Researcher: A tyrosine stands out on one strand of our target, a DUF2187 domain-containing protein from Planococcaceae. The starting design is a 94-residue minibinder.

Target: MKSYRVEFCFDQGNTIVHEIKAVDKASVLSNIPTNGTFEFTNEKTGNIYRITVNLVKYILVSELEAE

Starting binder: MKLYKIEAKDGWILIDLPDGSLLIVLAANAKSVTYRNAKEGKIERGIIETTLKSGEKIIVILDFVYDKKDDALNITIWFEEQPNEKRTFKLLLN

Backbone model:
Amino acid sequence: MKSYRVEFCFDQGNTIVHEIKAVDKASVLSNIPTNGTFEFTNEKTGNIYRITVNLVKYILVSELEAE
Amino acid sequence: MKLYKIEAKDGWILIDLPDGSLLIVLAANAKSVTYRNAKEGKIERGIIETTLKSGEKIIVILDFVYDKKDDALNITIWFEEQPNEKRTFKLLLN
């Protein structure tokens, strides 16, 4: 399992950052629906986010360095 | 020479960046009403600026043109530094 930084970018530079553990970048994409909404909890803060996918301008996925 | 891979899949435009990052663009759903209201033939431009792990800035340009006949967005995408390597995709808006 690798850790991926997933940045959801909205209008005006508003972003939400989520960390997803997956085997590869393609697996990260399969966790994100192409329509509707999805929810996740930031494990570090406990905050719950509901993302309306069609409001997202773009998503950036990058691999985080392993420790 | 930089190698970029751009593809359209399931309502996404997927752009593999040289540092292994994946840039994903969902242009159709979030902006579909705005683009349908635009005058036919008018180009709406999106600009995405991101920074590779090396510190290099990558600028991706997207031109959206509404196709009233097909109720679709024609999206032309290229990297600013490679203006001769444009690619066009059609996304249906239902």

How do they meet?

Modeller: That tyrosine is the target's Tyr58. The binder's third strand pairs alongside it, with Leu22 and Ile24 making backbone hydrogen bonds to target Val61 and Ile59. Binder Trp12 rests against target Leu29, Ile32, Thr34 and Ile59. All structures and outcomes here are computed, and none has been measured. Each trial alters the incumbent, the best binder so far.

Researcher: Does Lys57Arg confer improved recognition of the target?

Modeller: No, predicted recognition is essentially unaffected. Neither side chain on the binder's sixth strand makes lasting target contact, and the charge is conserved. Binder Lys53 loses a hydrogen bond to the backbone of target Glu63, at no evident cost. Lysine stays.

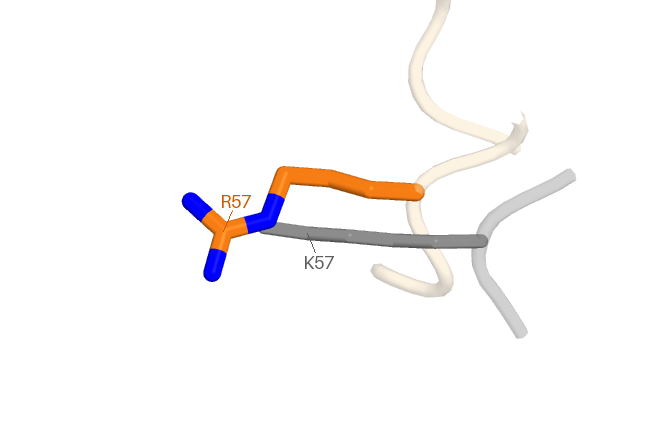
Lys57Arg, with the old side chain gray and the new one orange; target residues, blue in these close-ups, are too distant to appear. Throughout, dashed lines are the polar contacts of just the one model drawn; some don't hold up in repeat predictions, and the text doesn't count them.

Researcher: Gain, loss or no change from Leu22Ile + Lys53Arg?

Modeller: No real change is predicted. Ile22 keeps leucine's contact with target Lys25 and its backbone pairing with Val61. Arg53, in a loop, gives up the bond to target Glu63, which again looks dispensable. The incumbent stands.

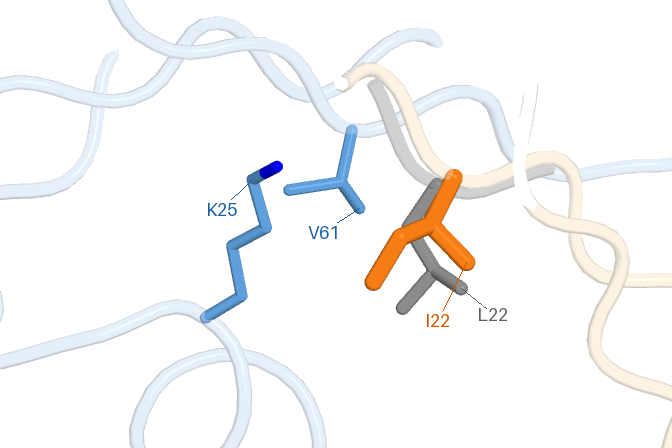
Leu22Ile beside target Lys25 and Val61.

Researcher: Can you tell me whether Leu22Pro + Ile24Pro improves or worsens binding?

Modeller: It worsens predicted binding, and no reliable pose emerges. Both original residues pair with the target's strand. Proline lacks an amide hydrogen and fits strands poorly, so the pairing probably fails. Neither swap is kept.

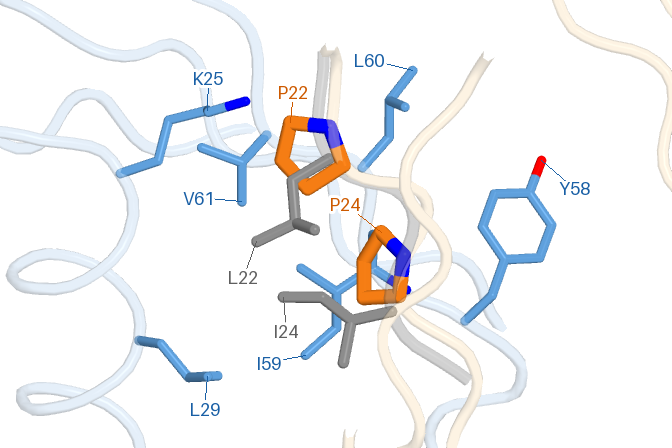
Leu22Pro + Ile24Pro laid onto the earlier pose, near target Lys25, Leu29 and Tyr58 through Val61.

Researcher: Briefly: Asn29Tyr + Phe79Val and binding?

Modeller: The pair improves it in the model and joins the incumbent. In a binder loop, Asn29 touched target Asn54, whereas Tyr29 lies against target Lys57, whose long side chain suits an aromatic ring. Binder Leu26 adds contacts with target Val56 and Ile59, and binder Ala28 reaches Asn54. Position 79 has no steady contact either way, but the credit cannot be divided.

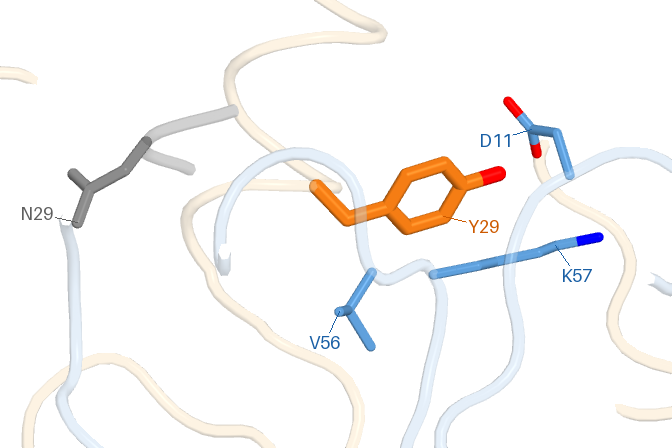
Asn29Tyr, with the old binder laid onto the new pose, near target Asp11, Val56 and Lys57.

Researcher: In what direction, if any, would Leu22Tyr + Leu23Tyr + Thr50Ser move binding?

Modeller: Sharply downward, by prediction, so all three are dropped. Leu22 lay against target Lys25, Leu23 against target Tyr58 and Leu60, and Thr50 grazed Leu60. The variant has no trustworthy pose. Two bulky rings may crowd the pairing strand, though no swap is isolated.

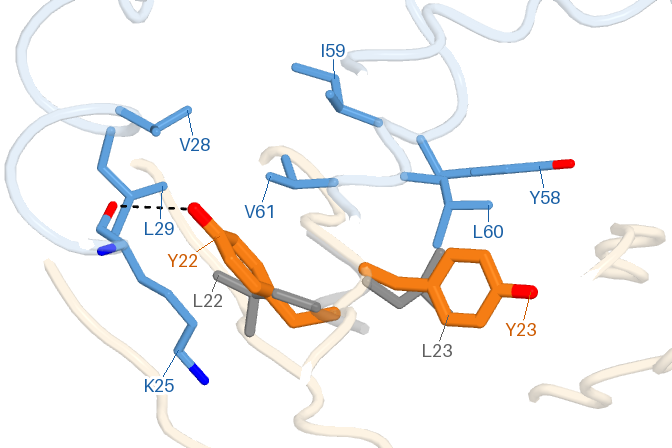
Leu22Tyr + Leu23Tyr near target Lys25, Val28, Leu29 and Tyr58 through Val61.

Researcher: Does Ile48Asp + Thr50Ala confer improved recognition?

Modeller: No, predicted recognition worsens, and the incumbent stays. On the binder's fifth strand, Asp48 retains isoleucine's contact with target Tyr58 and adds a salt bridge to target Lys57, while Ala50 no longer brushes Leu60. Perhaps the bridge cannot repay the cost of placing a charge where a hydrophobic side chain sat.

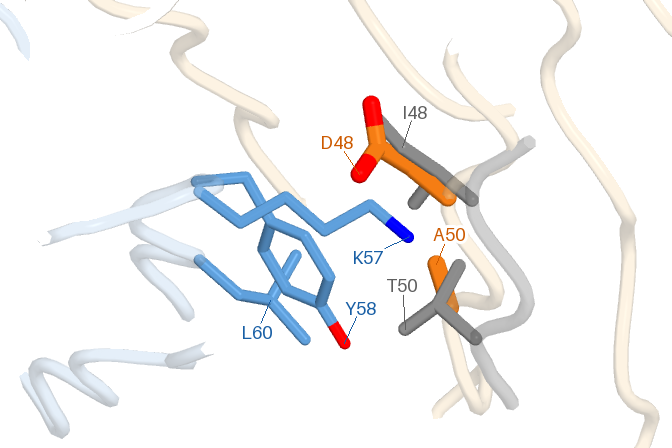
Ile48Asp + Thr50Ala near target Lys57, Tyr58 and Leu60.

Researcher: Gain, loss or no change from Lys9Arg + Ile24Val?

Modeller: A predicted gain, and both carry forward. Val24, like isoleucine, touches target Leu29 and Ile59 and keeps the backbone pairing. Position 9, on the binder's first strand, has no steady target contact before or after. The contacts do not explain the gain.

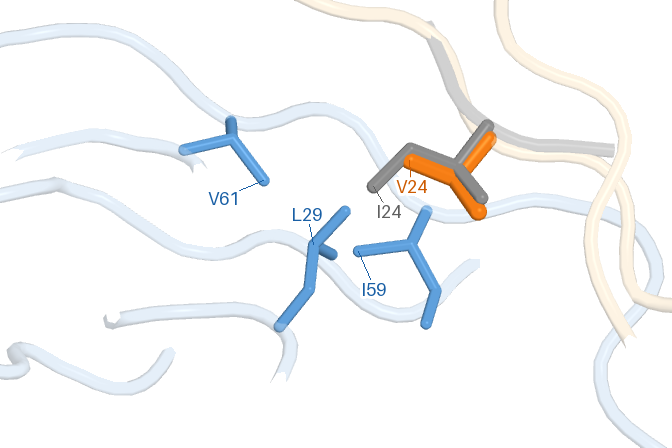
Ile24Val beside target Leu29, Ile59 and Val61.

Researcher: Can you tell me whether Leu14Ile + Arg36Lys improves or worsens binding?

Modeller: It is expected to worsen it, so neither is kept. Position 14, on the second strand, only skims target Leu29 with either residue, and position 36 makes no lasting contact. Elsewhere, binder Ser21 gains target Ser62, but binder Leu23 loses target Leu60, and Val24 and Leu26 lose target Ile59. That looser hydrophobic packing may be the cost.

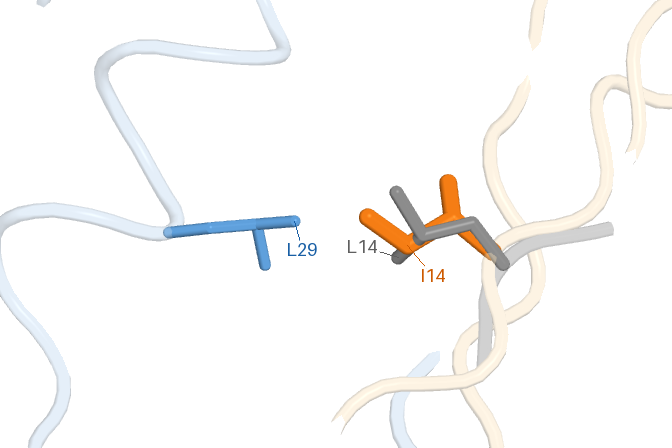
Leu14Ile beside target Leu29.

Researcher: Briefly: Leu17Phe + Val24Ile + Thr50Ile and binding?

Modeller: Predicted binding improves, giving a new incumbent. Positions 17 and 50 give up their faint target contacts. The restored Ile24 keeps target Leu29 and the backbone bond to Ile59, though it no longer packs against Ile59. The pose shifts: binder Leu22 gains target Val61, Leu26 trades target Val56 and Ile59 for Thr34, and Tyr29 replaces Ala28 against target Asn54. The benefit may lie in that reseating, with no single swap identifiable as the cause.

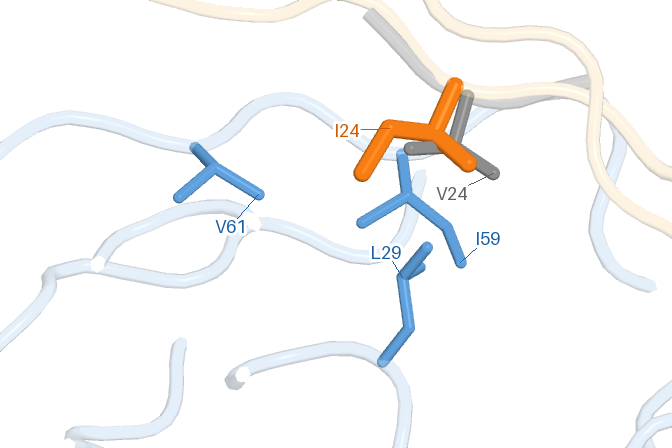
Val24Ile near target Leu29, Ile59 and Val61.

Researcher: In what direction, if any, would Leu23Phe move binding?

Modeller: Steeply downward in the model, so leucine stays. Leu23 spans target Tyr58 and Leu60, while phenylalanine holds only Tyr58. Binder Glu81 loses its hydrogen bond and packing with Tyr58, and Leu22 loses target Val61, although Ile24 regains Ile59. The ring seems too bulky here, echoing the earlier trial that included Tyr23.

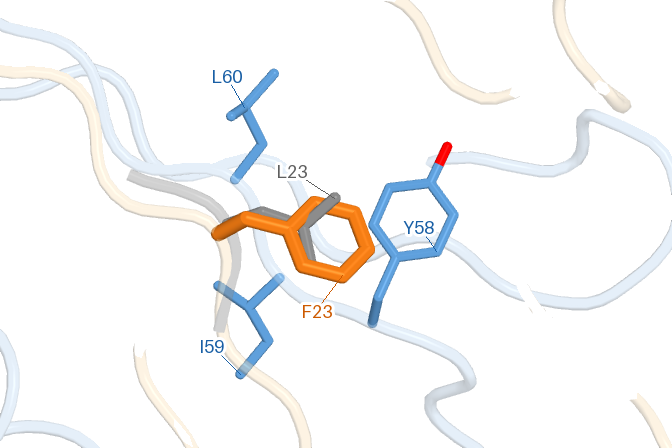
Leu23Phe beside target Tyr58, Ile59 and Leu60.

Researcher: Does Trp12Leu + Ile24Phe confer improved recognition?

Modeller: No, predicted recognition is far worse, and both are discarded. Trp12 covered target Leu29, Ile32, Thr34 and Ile59, whereas Leu12 merely grazes Thr34. Phe24 keeps the pairing and touches Leu29 and Ile59, but binder Leu14, Leu22 and Leu23 each lose a hydrophobic partner. Removing the broad indole is the likely cause, though phenylalanine may contribute.

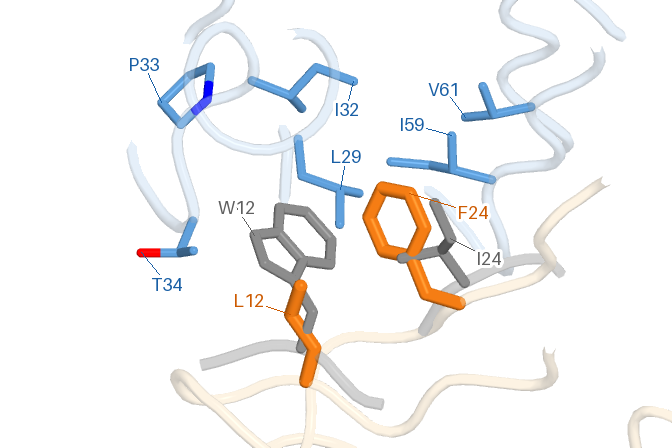
Trp12Leu + Ile24Phe near target Leu29, Ile32, Pro33, Thr34, Ile59 and Val61.

Researcher: Gain, loss or no change from Gln82Ile?

Modeller: No appreciable change is computed, and glutamine stays. This loop residue trades a hydrogen bond to target Tyr58 for glancing contacts across the target's sheet. Binder Glu56 loses its salt bridge to target Lys57, while Tyr29 gains a hydrogen bond to target Asn54 and Val79 reaches target Leu60. These changes may cancel.

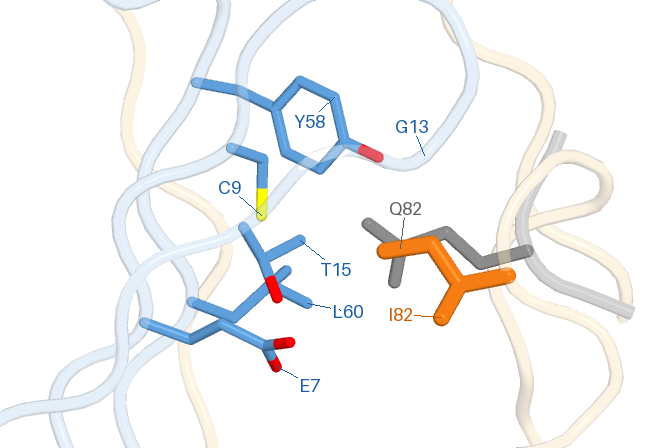
Gln82Ile near target Glu7, Cys9, Gly13, Thr15, Tyr58 and Leu60.

Researcher: Can you tell me whether Leu14Pro + Leu26Pro + Tyr29Asn improves or worsens binding?

Modeller: It worsens predicted binding, and the incumbent holds. Leu14 rested on target Leu29, Leu26 on Thr34 and Val53, and binder Tyr29 on Asn54. Their replacements only brush the target, and binder Glu56's salt bridge is again lost. The prolines may also distort their strands, but the blame cannot be apportioned.

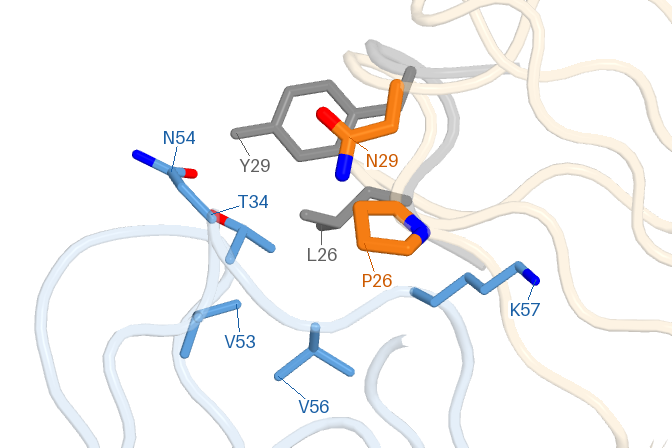
Leu26Pro + Tyr29Asn near target Thr34, Val53, Asn54, Val56 and Lys57.

Researcher: Briefly: Ser21Tyr and binding?

Modeller: It badly impairs predicted binding, so serine stays. Near the start of the pairing strand, Ser21 sits against target Ser62. Tyrosine only skims target Lys25, Leu60, Val61 and Ser62, suggesting that a large ring cannot settle there. Binder Val79 gains target Leu60, evidently without compensating.

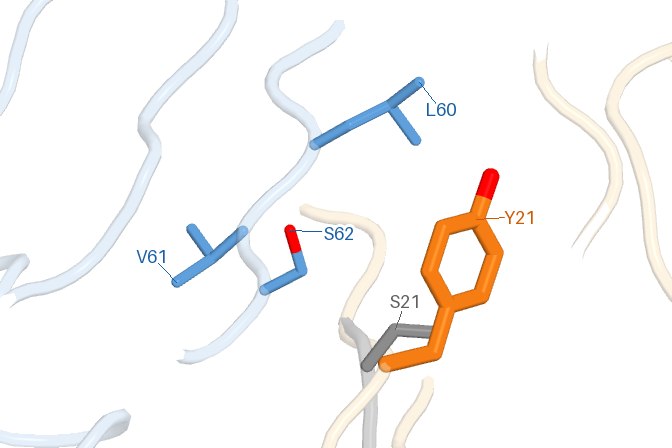
Ser21Tyr near target Leu60, Val61 and Ser62.

Researcher: In what direction, if any, would Ile24Leu move binding?

Modeller: Predicted binding stays about level, and isoleucine remains. Leu24 preserves the backbone bond and the contact with target Leu29, and adds packing against Ile59, while binder Leu14 loses Leu29. This position appears to accept several aliphatic shapes.

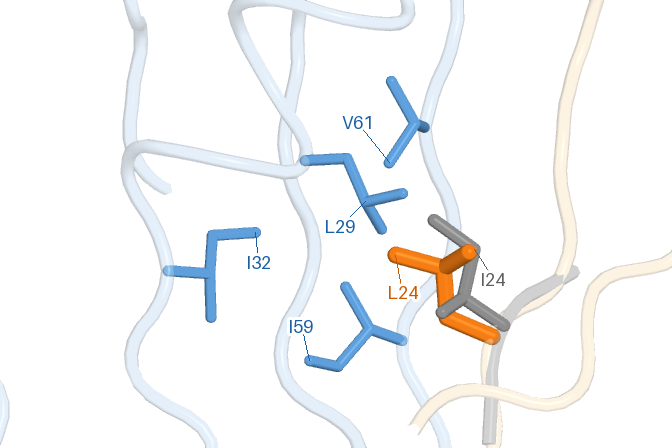
Ile24Leu beside target Leu29, Ile32, Ile59 and Val61.

Researcher: Does Leu3Pro confer improved recognition?

Modeller: Yes, predicted recognition improves, and the swap is kept. Neither residue in this loop near the binder's N terminus makes steady target contact. Binder Val79 gains target Leu60, but that also happened in neutral and losing trials, so the contacts leave this result unexplained.

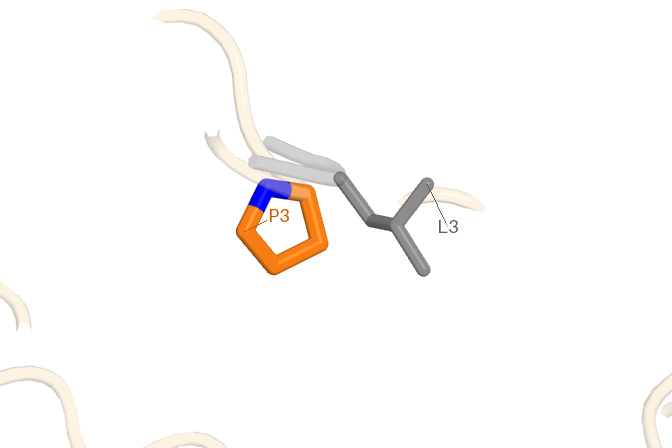
Leu3Pro, with no target residue close enough to be drawn.

Researcher: Which design is best overall?

Modeller: That incumbent, which is predicted to bind far better than the start, with a confidently modelled interface. It carries Leu3Pro + Lys9Arg + Leu17Phe + Asn29Tyr + Thr50Ile + Phe79Val.

Final binder: MKPYKIEARDGWILIDFPDGSLLIVLAAYAKSVTYRNAKEGKIERGIIEITLKSGEKIIVILDFVYDKKDDALNITIWVEEQPNEKRTFKLLLN

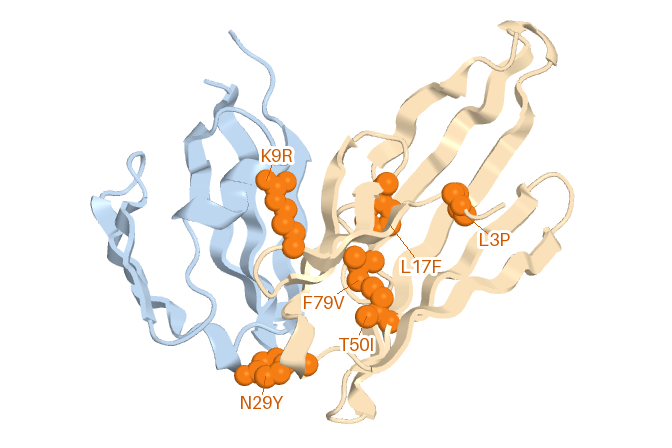
The final complex, with the target pale blue, the binder pale orange and side chains that differ from the start as orange spheres.

Researcher: What does this target want from a binder?

Modeller: The predictions favor an intact strand pairing binder positions 22 and 24 with target Val61 and Ile59. Along it, they favor small serine at 21, leucine or isoleucine at 22, leucine at 23 across target Tyr58 and Leu60, and an aliphatic residue at 24. Trp12 and Leu14 cover the patch around target Leu29, while Leu26 and Tyr29 meet target Val53 and Asn54.

In the final model, binder Val25, Ile58 and Val79 surround target Tyr58, and Glu81 and Gln82 hydrogen-bond to it. Binder Asp16, Glu81 and Glu85 form salt bridges with target Lys25, Lys57 and Arg5, respectively, though no trial swaps those acids.

The clearest predicted liabilities are aromatic rings at 21 or 23. Combined swaps also argue against prolines in the contacting strands, shrinking Trp12, and putting a charge at 48, even one that makes a salt bridge.